# Mutating a nanobody against a DUF433 protein

A tryptophan, offering its broad indole ring from a helix, is the landmark of this binding site on the DUF433 domain-containing protein of a Poribacteria bacterium. The binder is a nanobody (VHH). Every structure and every change in binding described here comes from prediction, not from measurement.

Target sequence: MNLRDYFDFIDNENIRIHGHRVYVDNVLSNYLWGEGPDELQQRYPQISMEKIYATILYYLANKTEVDAYMARVEKGREERYQEWLQSVASNPEYIERRERLLKAREKWIIEGKASSSGAGEPDAATVST

Starting nanobody: QVQLQESGGGLVQPGGSLRLSCAASGDLGSIRGIGWYRQAPGHQRELVAVKGFLDTTAYTESVKGRFTISRDNARKMVYLQMNSLKPEDTAVYYCNAAPNFAAALLGDEDNYWGQGTQVTVSS

Predicted starting complex, target first:
């Protein structure tokens, strides 16, 4: 059995665990916050332990590819947030929040994450251009 | 529901170091941005550092190169290592968690916030 057979690759932002309506980014988000296989199975009791371990292995064996997938999903979440801000643009409270967001993006040091000795992956999170 | 608790604040001399801790609990899988804000007397709350979902990181310019945000997944902890501290770093420091990176950068009142921990840098 090929490891990729555990998943349905629907499009570049949507990978599901085969036979379930559970998306890989949701499972890995909890894994990245420290949930182990037993905790993940408790969260997703319909998913076998075999599929839980396959999801973790898929991430660990393909870290660069899966990190890129997770970044695309996160970009989509930020775009939907920006669309929501636009949909409420006439409300003074939400207009101020949108302006603060745009100013914060302009001021923050996106590439600065790499200036620390413990730097991870490059900062790619420009979600509201 | 997410709960955040800060610790590690205190009094330090200029040039000193301090590490702040934020213990997180609850539905953490819904959180896509977590980080630190600070508020000095007479000032608005300002971003210090935020860590996104996939280790994306942002720092305010005044702390870049001196402060490092990190995460310990096993302990569900987020840390702010503060080196080369200056009197202008004196503030109450707040842990903040949000459902997306943009909301964390905004510092929205509706995000999850801790109660704050005081950092005082003084001779």
């Amino acid at each position: 059995m090929n490891l990729r057979d555990y998943f349905d690759f629907i499009d570049n932002e949507n990978i599901r665990i085969h036979g379930h309506r559970v998306y890989v980014d949701n499972v890995l988000s909890n894994y990245l916050w420290g949930e182990g296989p037993d905790e993940l199975q408790q969260r997703y009791p319909q998913i076998s332990m075999e599929k839980i371990y396959a999801t973790i292995l898929y991430y660990l064996a393909n870290k660069t590819e899966v990190d890129a997938y997770m970044a695309r999903v996160e970009k989509g979440r930020e775009e939907r947030y920006q669309e929501w801000l636009q949909s409420v643009a006439s409300n003074p409270e939400y207009i101020e929040r949108r302006e603060r967001l745009l100013k914060a993006r302009e001021k923050w040091i996106i590439e600065g994450k790499a200036s620390s000795s413990g730097a991870g992956e490059p900062d790619a999170a420009t979600v509201s251009t | 529901q997410v709960q955040l608790q800060e610790s590690g604040g205190g009094l330090v001399q200029p040039g000193g170091s301090l590490r702040l801790s934020c213990a997180a609990s609850g539905d953490l899988g819904s959180i896509r941005g977590i980080g630190w804000y600070r508020q000095a007397p007479g000032h608005q709350r300002e971003l210090v550092a935020v860590k996104g979902f996939l280790d994306t990181t942002a720092y305010t310019e005044s702390v870049k190169g001196r402060f490092t945000i990190s995460r310990d997944n096993a302990r569900k902890m987020v840390y702010l290592q503060m080196n080369s501290l200056k009197p202008e770093d004196t503030a109450v420091y707040y842990c903040n968690a949000a459902p997306n990176f943009a909301a964390a950068l905004l510092g929205d009142e509706d995000n999850y916030w801790g109660q704050g921990t005081q950092v005082t840098v003084s001779s």

Residues are numbered sequentially along each chain, not by an antibody scheme. At the start, binder Leu28, Ile31 and Ile34 of CDR1 gather around that tryptophan, target Trp33, with framework Arg71 and Asn73. CDR2 covers target Met70 and Ala71, while CDR3 reaches target Glu78, Tyr81 and beyond. Each design is compared with the baseline, the best sequence so far, and its mutations are kept only if it improves on it.

1. With p.Ser30Phe in CDR1, the design is expected to bind about as well as the baseline. Binder Ser30 only grazes target Arg77, whereas Phe30 forms a backbone hydrogen bond with it as the nanobody repositions. The ring itself finds no packing partner, which may explain the lack of gain.

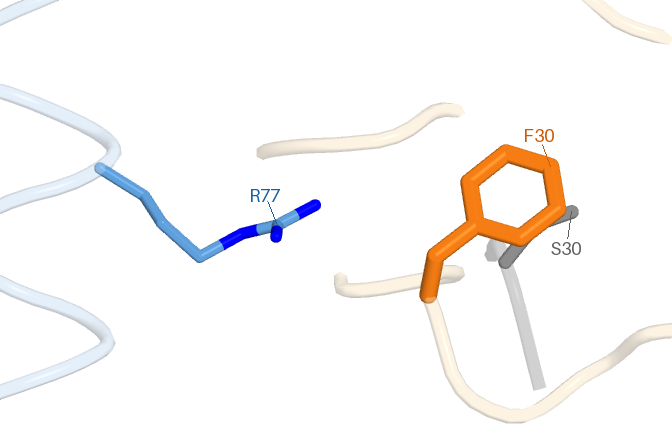
The p.Ser30Phe site, with the old side chain in gray, the new one in orange and target Arg77 in blue. Only one of the repeated predictions is pictured each time, with dashes for its possible hydrogen bonds; some don't hold up in repeat predictions, and the text doesn't count them.

2. The design p.Phe53Leu + p.Ala103Leu, in CDR2 and CDR3, is expected to be a comparable binder. Position 53 keeps target Ser29 but exchanges Met70 for Leu32 and Trp33. Binder Leu103 rests against target Tyr81, which alanine only brushed, while binder Asn100 loses that ring. Contacts seem to be traded more than added.

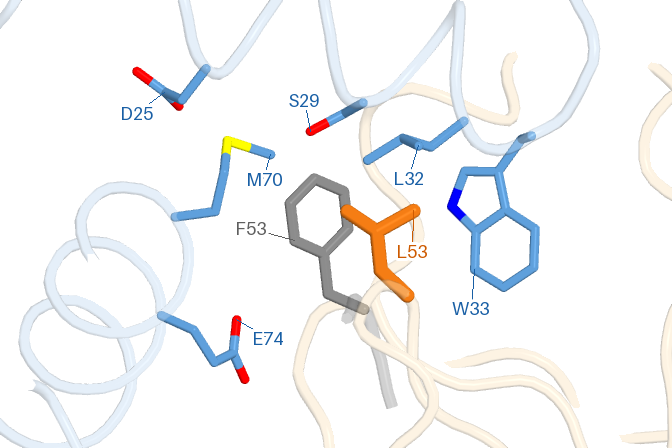
The p.Phe53Leu site among target Ser29, Leu32, Trp33 and Met70.

3. Carrying p.Asp27Leu + p.Gly29Asp in CDR1, the nanobody is expected to be a much weaker binder. No reliable complex emerges, so only the old contacts offer clues. Leucine cannot keep the salt bridge from binder Asp27 to target Arg43, and aspartate adds bulk and charge where Gly29 skims target Ser29, Asn30 and Trp33. Either could be responsible.

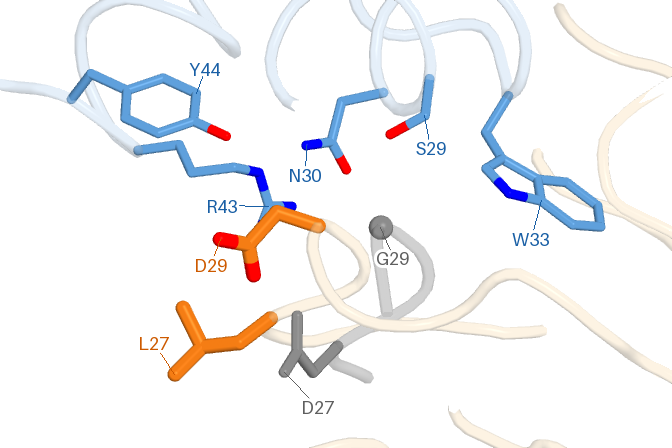
The p.Asp27Leu + p.Gly29Asp sites with target Ser29, Asn30, Trp33 and Arg43.

4. The combination p.Leu28Lys + p.Thr56Leu + p.Ala58Tyr, spanning CDR1 and CDR2, is expected to be a weaker binder. Its placement is uncertain. In the baseline, binder Leu28 lies against target Trp33, Ala58 meets target Trp108, and Thr56 hardly reaches the target's tail. A charge beside the indole is a plausible cost, but the mutations cannot be separated.

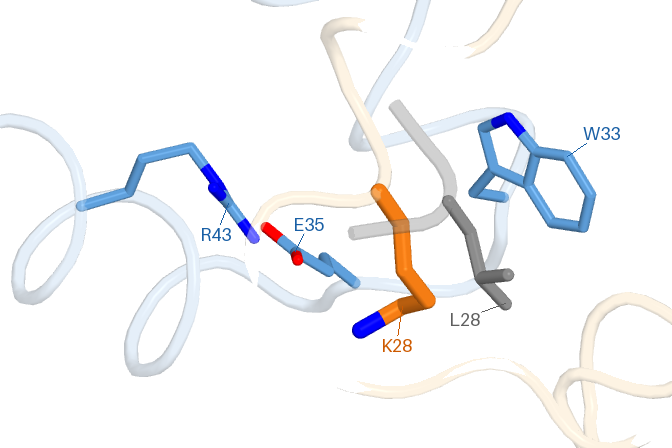
The p.Leu28Lys site with target Trp33, Glu35 and Arg43.

5. With p.Arg32Trp in CDR1, the design is expected to be a much stronger binder. Binder Arg32 formed a salt bridge with target Glu74 but sat near the like charge of target Arg77. In an adjusted pose, Trp32 retains contact with both and spreads across target Asp25, Ser29, Met70 and Val73. The indole probably fills a partly nonpolar space between helices while removing the repulsion. This design becomes the baseline.

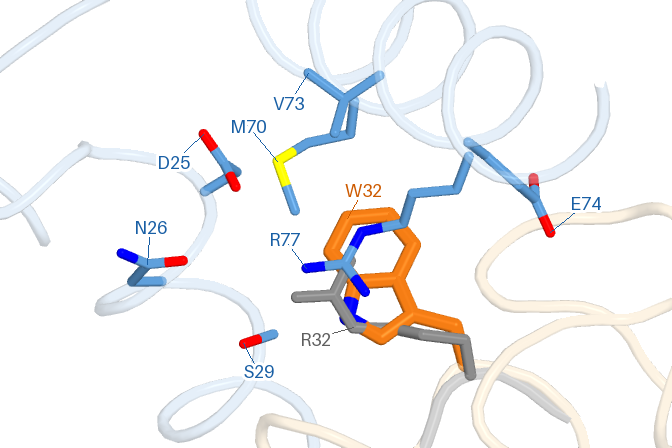
The p.Arg32Trp site among target Asp25, Ser29, Met70, Val73, Glu74 and Arg77.

6. The CDR1 pair p.Gly29Phe + p.Trp32Asn is expected to give a far weaker binder. The nanobody cannot be placed with confidence. Asparagine is too small to cover the surface that binder Trp32 did, and phenylalanine may crowd the spot where binder Gly29 made backbone hydrogen bonds to target Ser29 and Asn30.

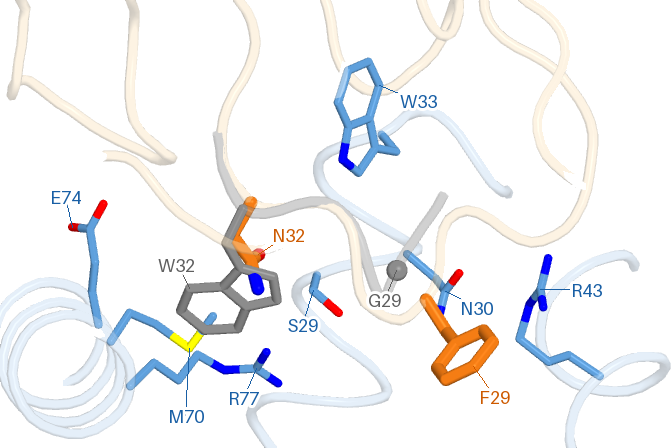
The p.Gly29Phe + p.Trp32Asn variant laid onto the baseline pose, with target Ser29, Asn30, Trp33, Met70 and Glu74.

7. In CDR3, p.Asn100Thr + p.Leu106Arg is expected to leave binding about the same. Position 100 moves from target Glu78 and Tyr81 to Glu74, Arg77 and Glu78, hydrogen bonding to the last. Position 106 gives up target Arg97, Arg100 and Leu101 for a salt bridge to Glu78. The resettled binder loses its Asp27 bridge to target Arg43, perhaps offsetting these gains.

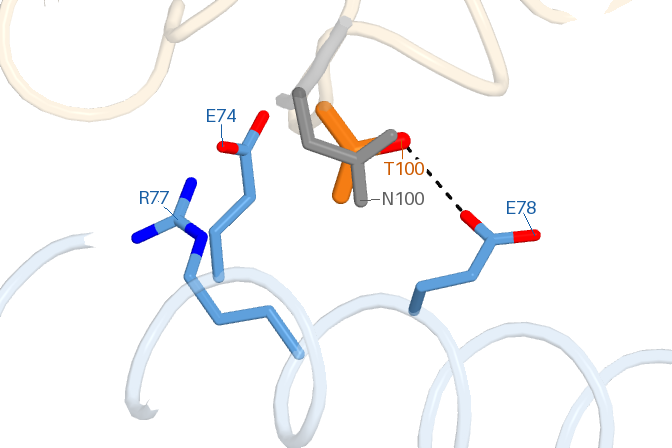
The p.Asn100Thr site with target Glu74, Arg77 and Glu78, the old binder laid onto the new pose.

8. The design p.Ile34Val + p.Tyr59Trp, in CDR1 and CDR2, is expected to be a similar binder. Valine, though shorter, still reaches target Trp33, and either aromatic residue at binder position 59 merely brushes target Glu111.

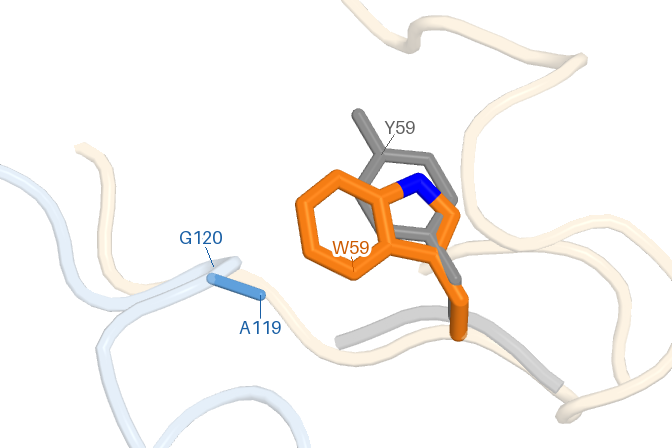
The p.Tyr59Trp site with target Ala119 and Gly120, the old binder laid onto the new pose.

9. With p.Leu54Tyr + p.Asp110Glu, in CDR2 and CDR3, predicted binding is essentially unchanged. Binder Leu54 touched target Ala71; Tyr54 instead lies against target Asp67 and Met70 and hydrogen bonds to Asp67. Binder Glu110 preserves the salt bridge to target Arg97. The nanobody moves and its Leu105 leaves target Trp108, which may cancel any benefit.

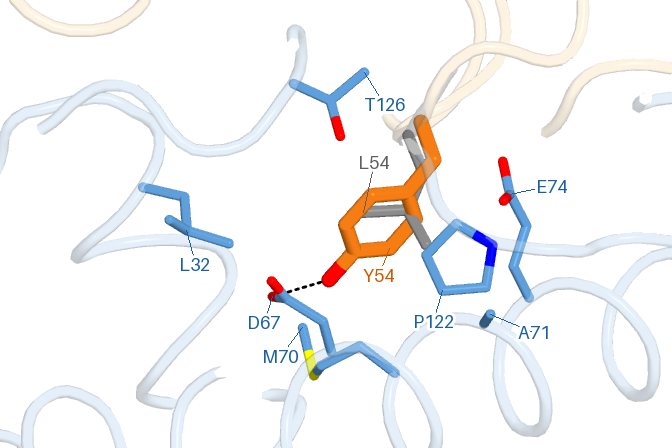
The p.Leu54Tyr site with target Asp67, Met70, Ala71 and Glu74.

10. The CDR3 mutant p.Asn100Tyr is expected to be a much weaker binder. Tyrosine keeps the contact with target Tyr81 but drops Glu78. In the altered pose, binder Trp32 also loses target Asp25, Ser29 and Met70. A bulky ring here apparently levers another loop out of its seat.

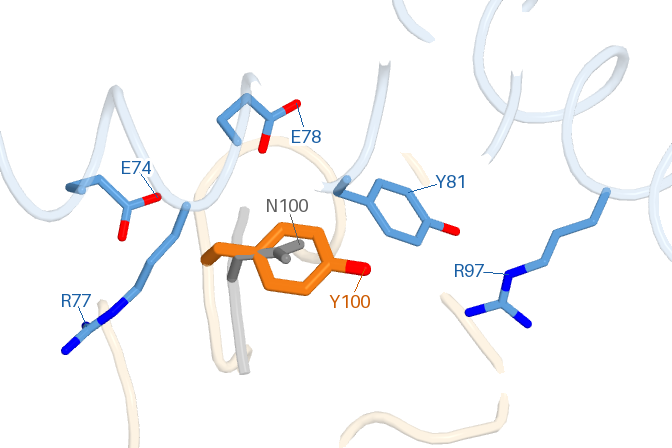
The p.Asn100Tyr site with target Glu74, Arg77, Glu78 and Tyr81.

11. Combining p.Leu54Tyr + p.Asn100Thr + p.Asp110Tyr across CDR2 and CDR3 is expected to make a stronger binder. Position 54 moves from target Ala71 to Met70, and position 100 trades target Tyr81 for Arg77 while keeping Glu78. Binder Tyr110 forfeits the bridge to target Arg97 and finds no lasting partner, while binder Ser30 gains a backbone hydrogen bond to target Arg77. Tyr54 and Thr100 each appeared earlier in neutral pairs, so no single mutation can take the credit. All three enter the baseline.

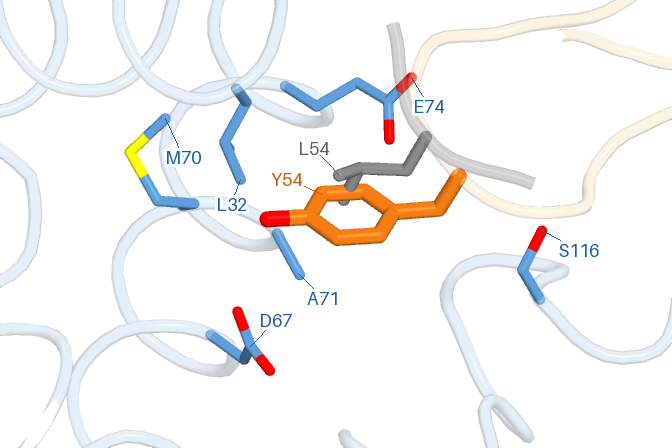
The p.Leu54Tyr site with target Leu32, Asp67, Met70 and Ala71.

12. The design p.Leu28Ala + p.Tyr59Val, in CDR1 and CDR2, is expected to be a weaker binder. Binder Ala28 still touches target Trp33 but settles toward target Ser29 and Asn30, and both it and binder Ile31 lose their backbone hydrogen bonds to Trp33. Position 59 has no stable contact before or after, so the shortened residue 28 is the likelier cause, though it is not tested alone.

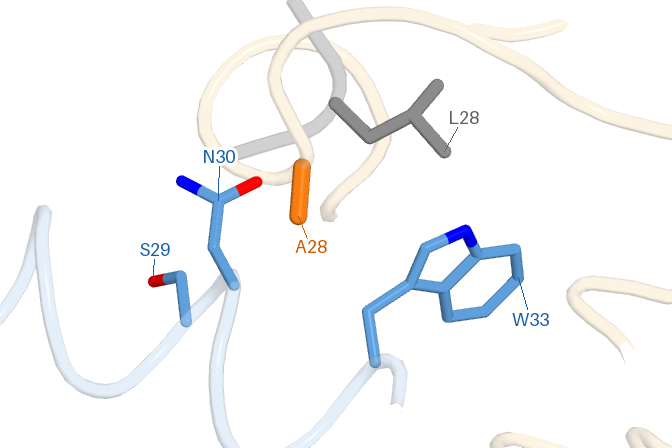
The p.Leu28Ala site with target Ser29, Asn30 and Trp33, the old binder laid onto the new pose.

13. With p.Ile34Leu in CDR1, the nanobody is expected to be an equivalent binder. Both isomers lean on target Trp33, although some contacts elsewhere rearrange. Together with design 8, this suggests that position 34 accepts several aliphatic shapes.

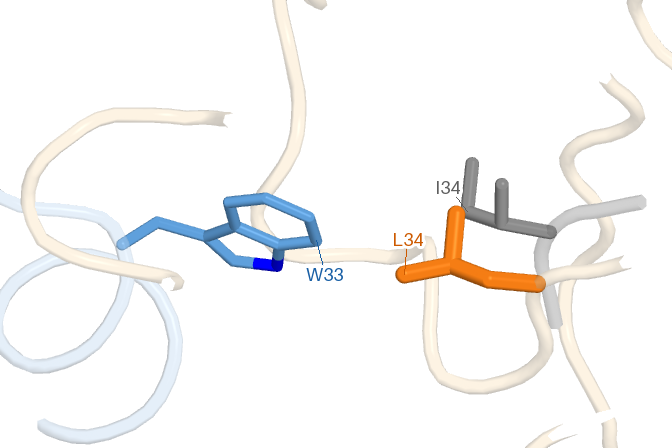
The p.Ile34Leu site beside target Trp33.

14. The pair p.Asp55His + p.Leu106Arg, in CDR2 and CDR3, is expected to yield a stronger binder. Both old side chains made only glancing contacts. As the nanobody reorients, its His55 and Tyr54 form backbone hydrogen bonds to target Glu74, and its Phe53 reaches target Trp33. Binder Arg106 lies along target Leu85, despite the nearby positive charge of target Arg98. Removing an acid may ease CDR2 toward Glu74, but neither mutation is isolated. Both are carried forward.

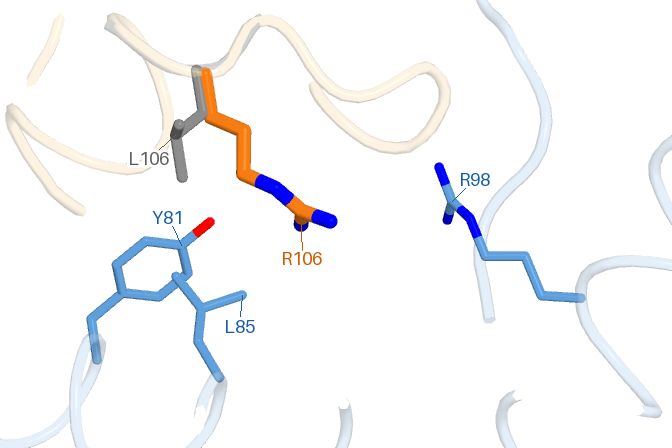
The p.Leu106Arg site with target Tyr81, Leu85 and Arg98, the old binder laid onto the new pose.

15. With p.Leu28Ile + p.Ile31Val + p.Thr100Pro, in CDR1 and CDR3, the design is expected to be a far weaker binder. Binder Ile28 still touches target Trp33, but its backbone hydrogen bond moves to target Asn30, and binder Val31 disengages from Trp33. Where Thr100 met target Arg77, Glu78 and Tyr81, proline only skims Arg77, and its neighbors lose backbone hydrogen bonds to that helix. Proline's rigidity may distort CDR3, though the CDR1 losses could matter as much.

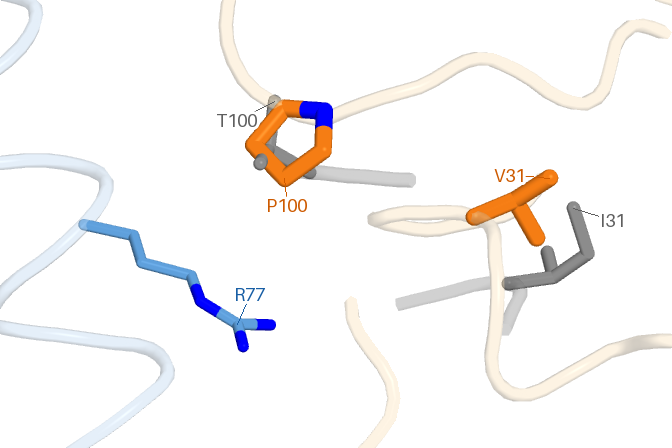
The p.Ile31Val + p.Thr100Pro sites with target Arg77, the old binder laid onto the new pose.

The best overall is design 14, which carries p.Arg32Trp + p.Leu54Tyr + p.Asp55His + p.Asn100Thr + p.Leu106Arg + p.Asp110Tyr. Its interface is modelled with confidence, and it is expected to be a much stronger binder than the starting nanobody.

Final nanobody: QVQLQESGGGLVQPGGSLRLSCAASGDLGSIWGIGWYRQAPGHQRELVAVKGFYHTTAYTESVKGRFTISRDNARKMVYLQMNSLKPEDTAVYYCNAAPTFAAALRGDEYNYWGQGTQVTVSS

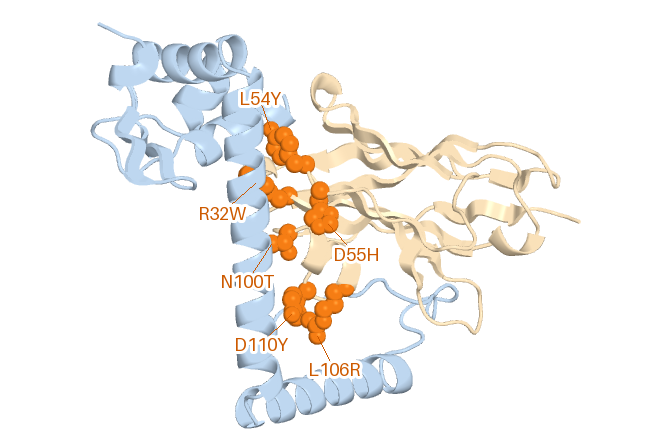
The whole final complex, with the target in pale blue, the binder in pale orange and side chains that differ from the start as orange spheres.

Against this target, the predictions favor a nonpolar collar around target Trp33, built from binder Leu28, Ile31, Phe53 and an aliphatic residue at 34. They most clearly favor tryptophan at binder position 32, spanning target Ser29, Met70 and Val73. Along the target helix from Asp67 to Tyr81, they favor a compact polar residue at binder position 100 and backbone hydrogen bonds to target Glu74, Arg77 and Glu78. Binder Tyr54, His55, Thr100, Arg106 and Tyr110 have support only in combination.

The predictions argue directly against tyrosine at binder position 100. Less certainly, because the mutations came in groups, they also disfavor proline there, replacing binder Gly29 or Leu28, shrinking Ile31 or Trp32, and removing the Asp27 acid that pairs with target Arg43.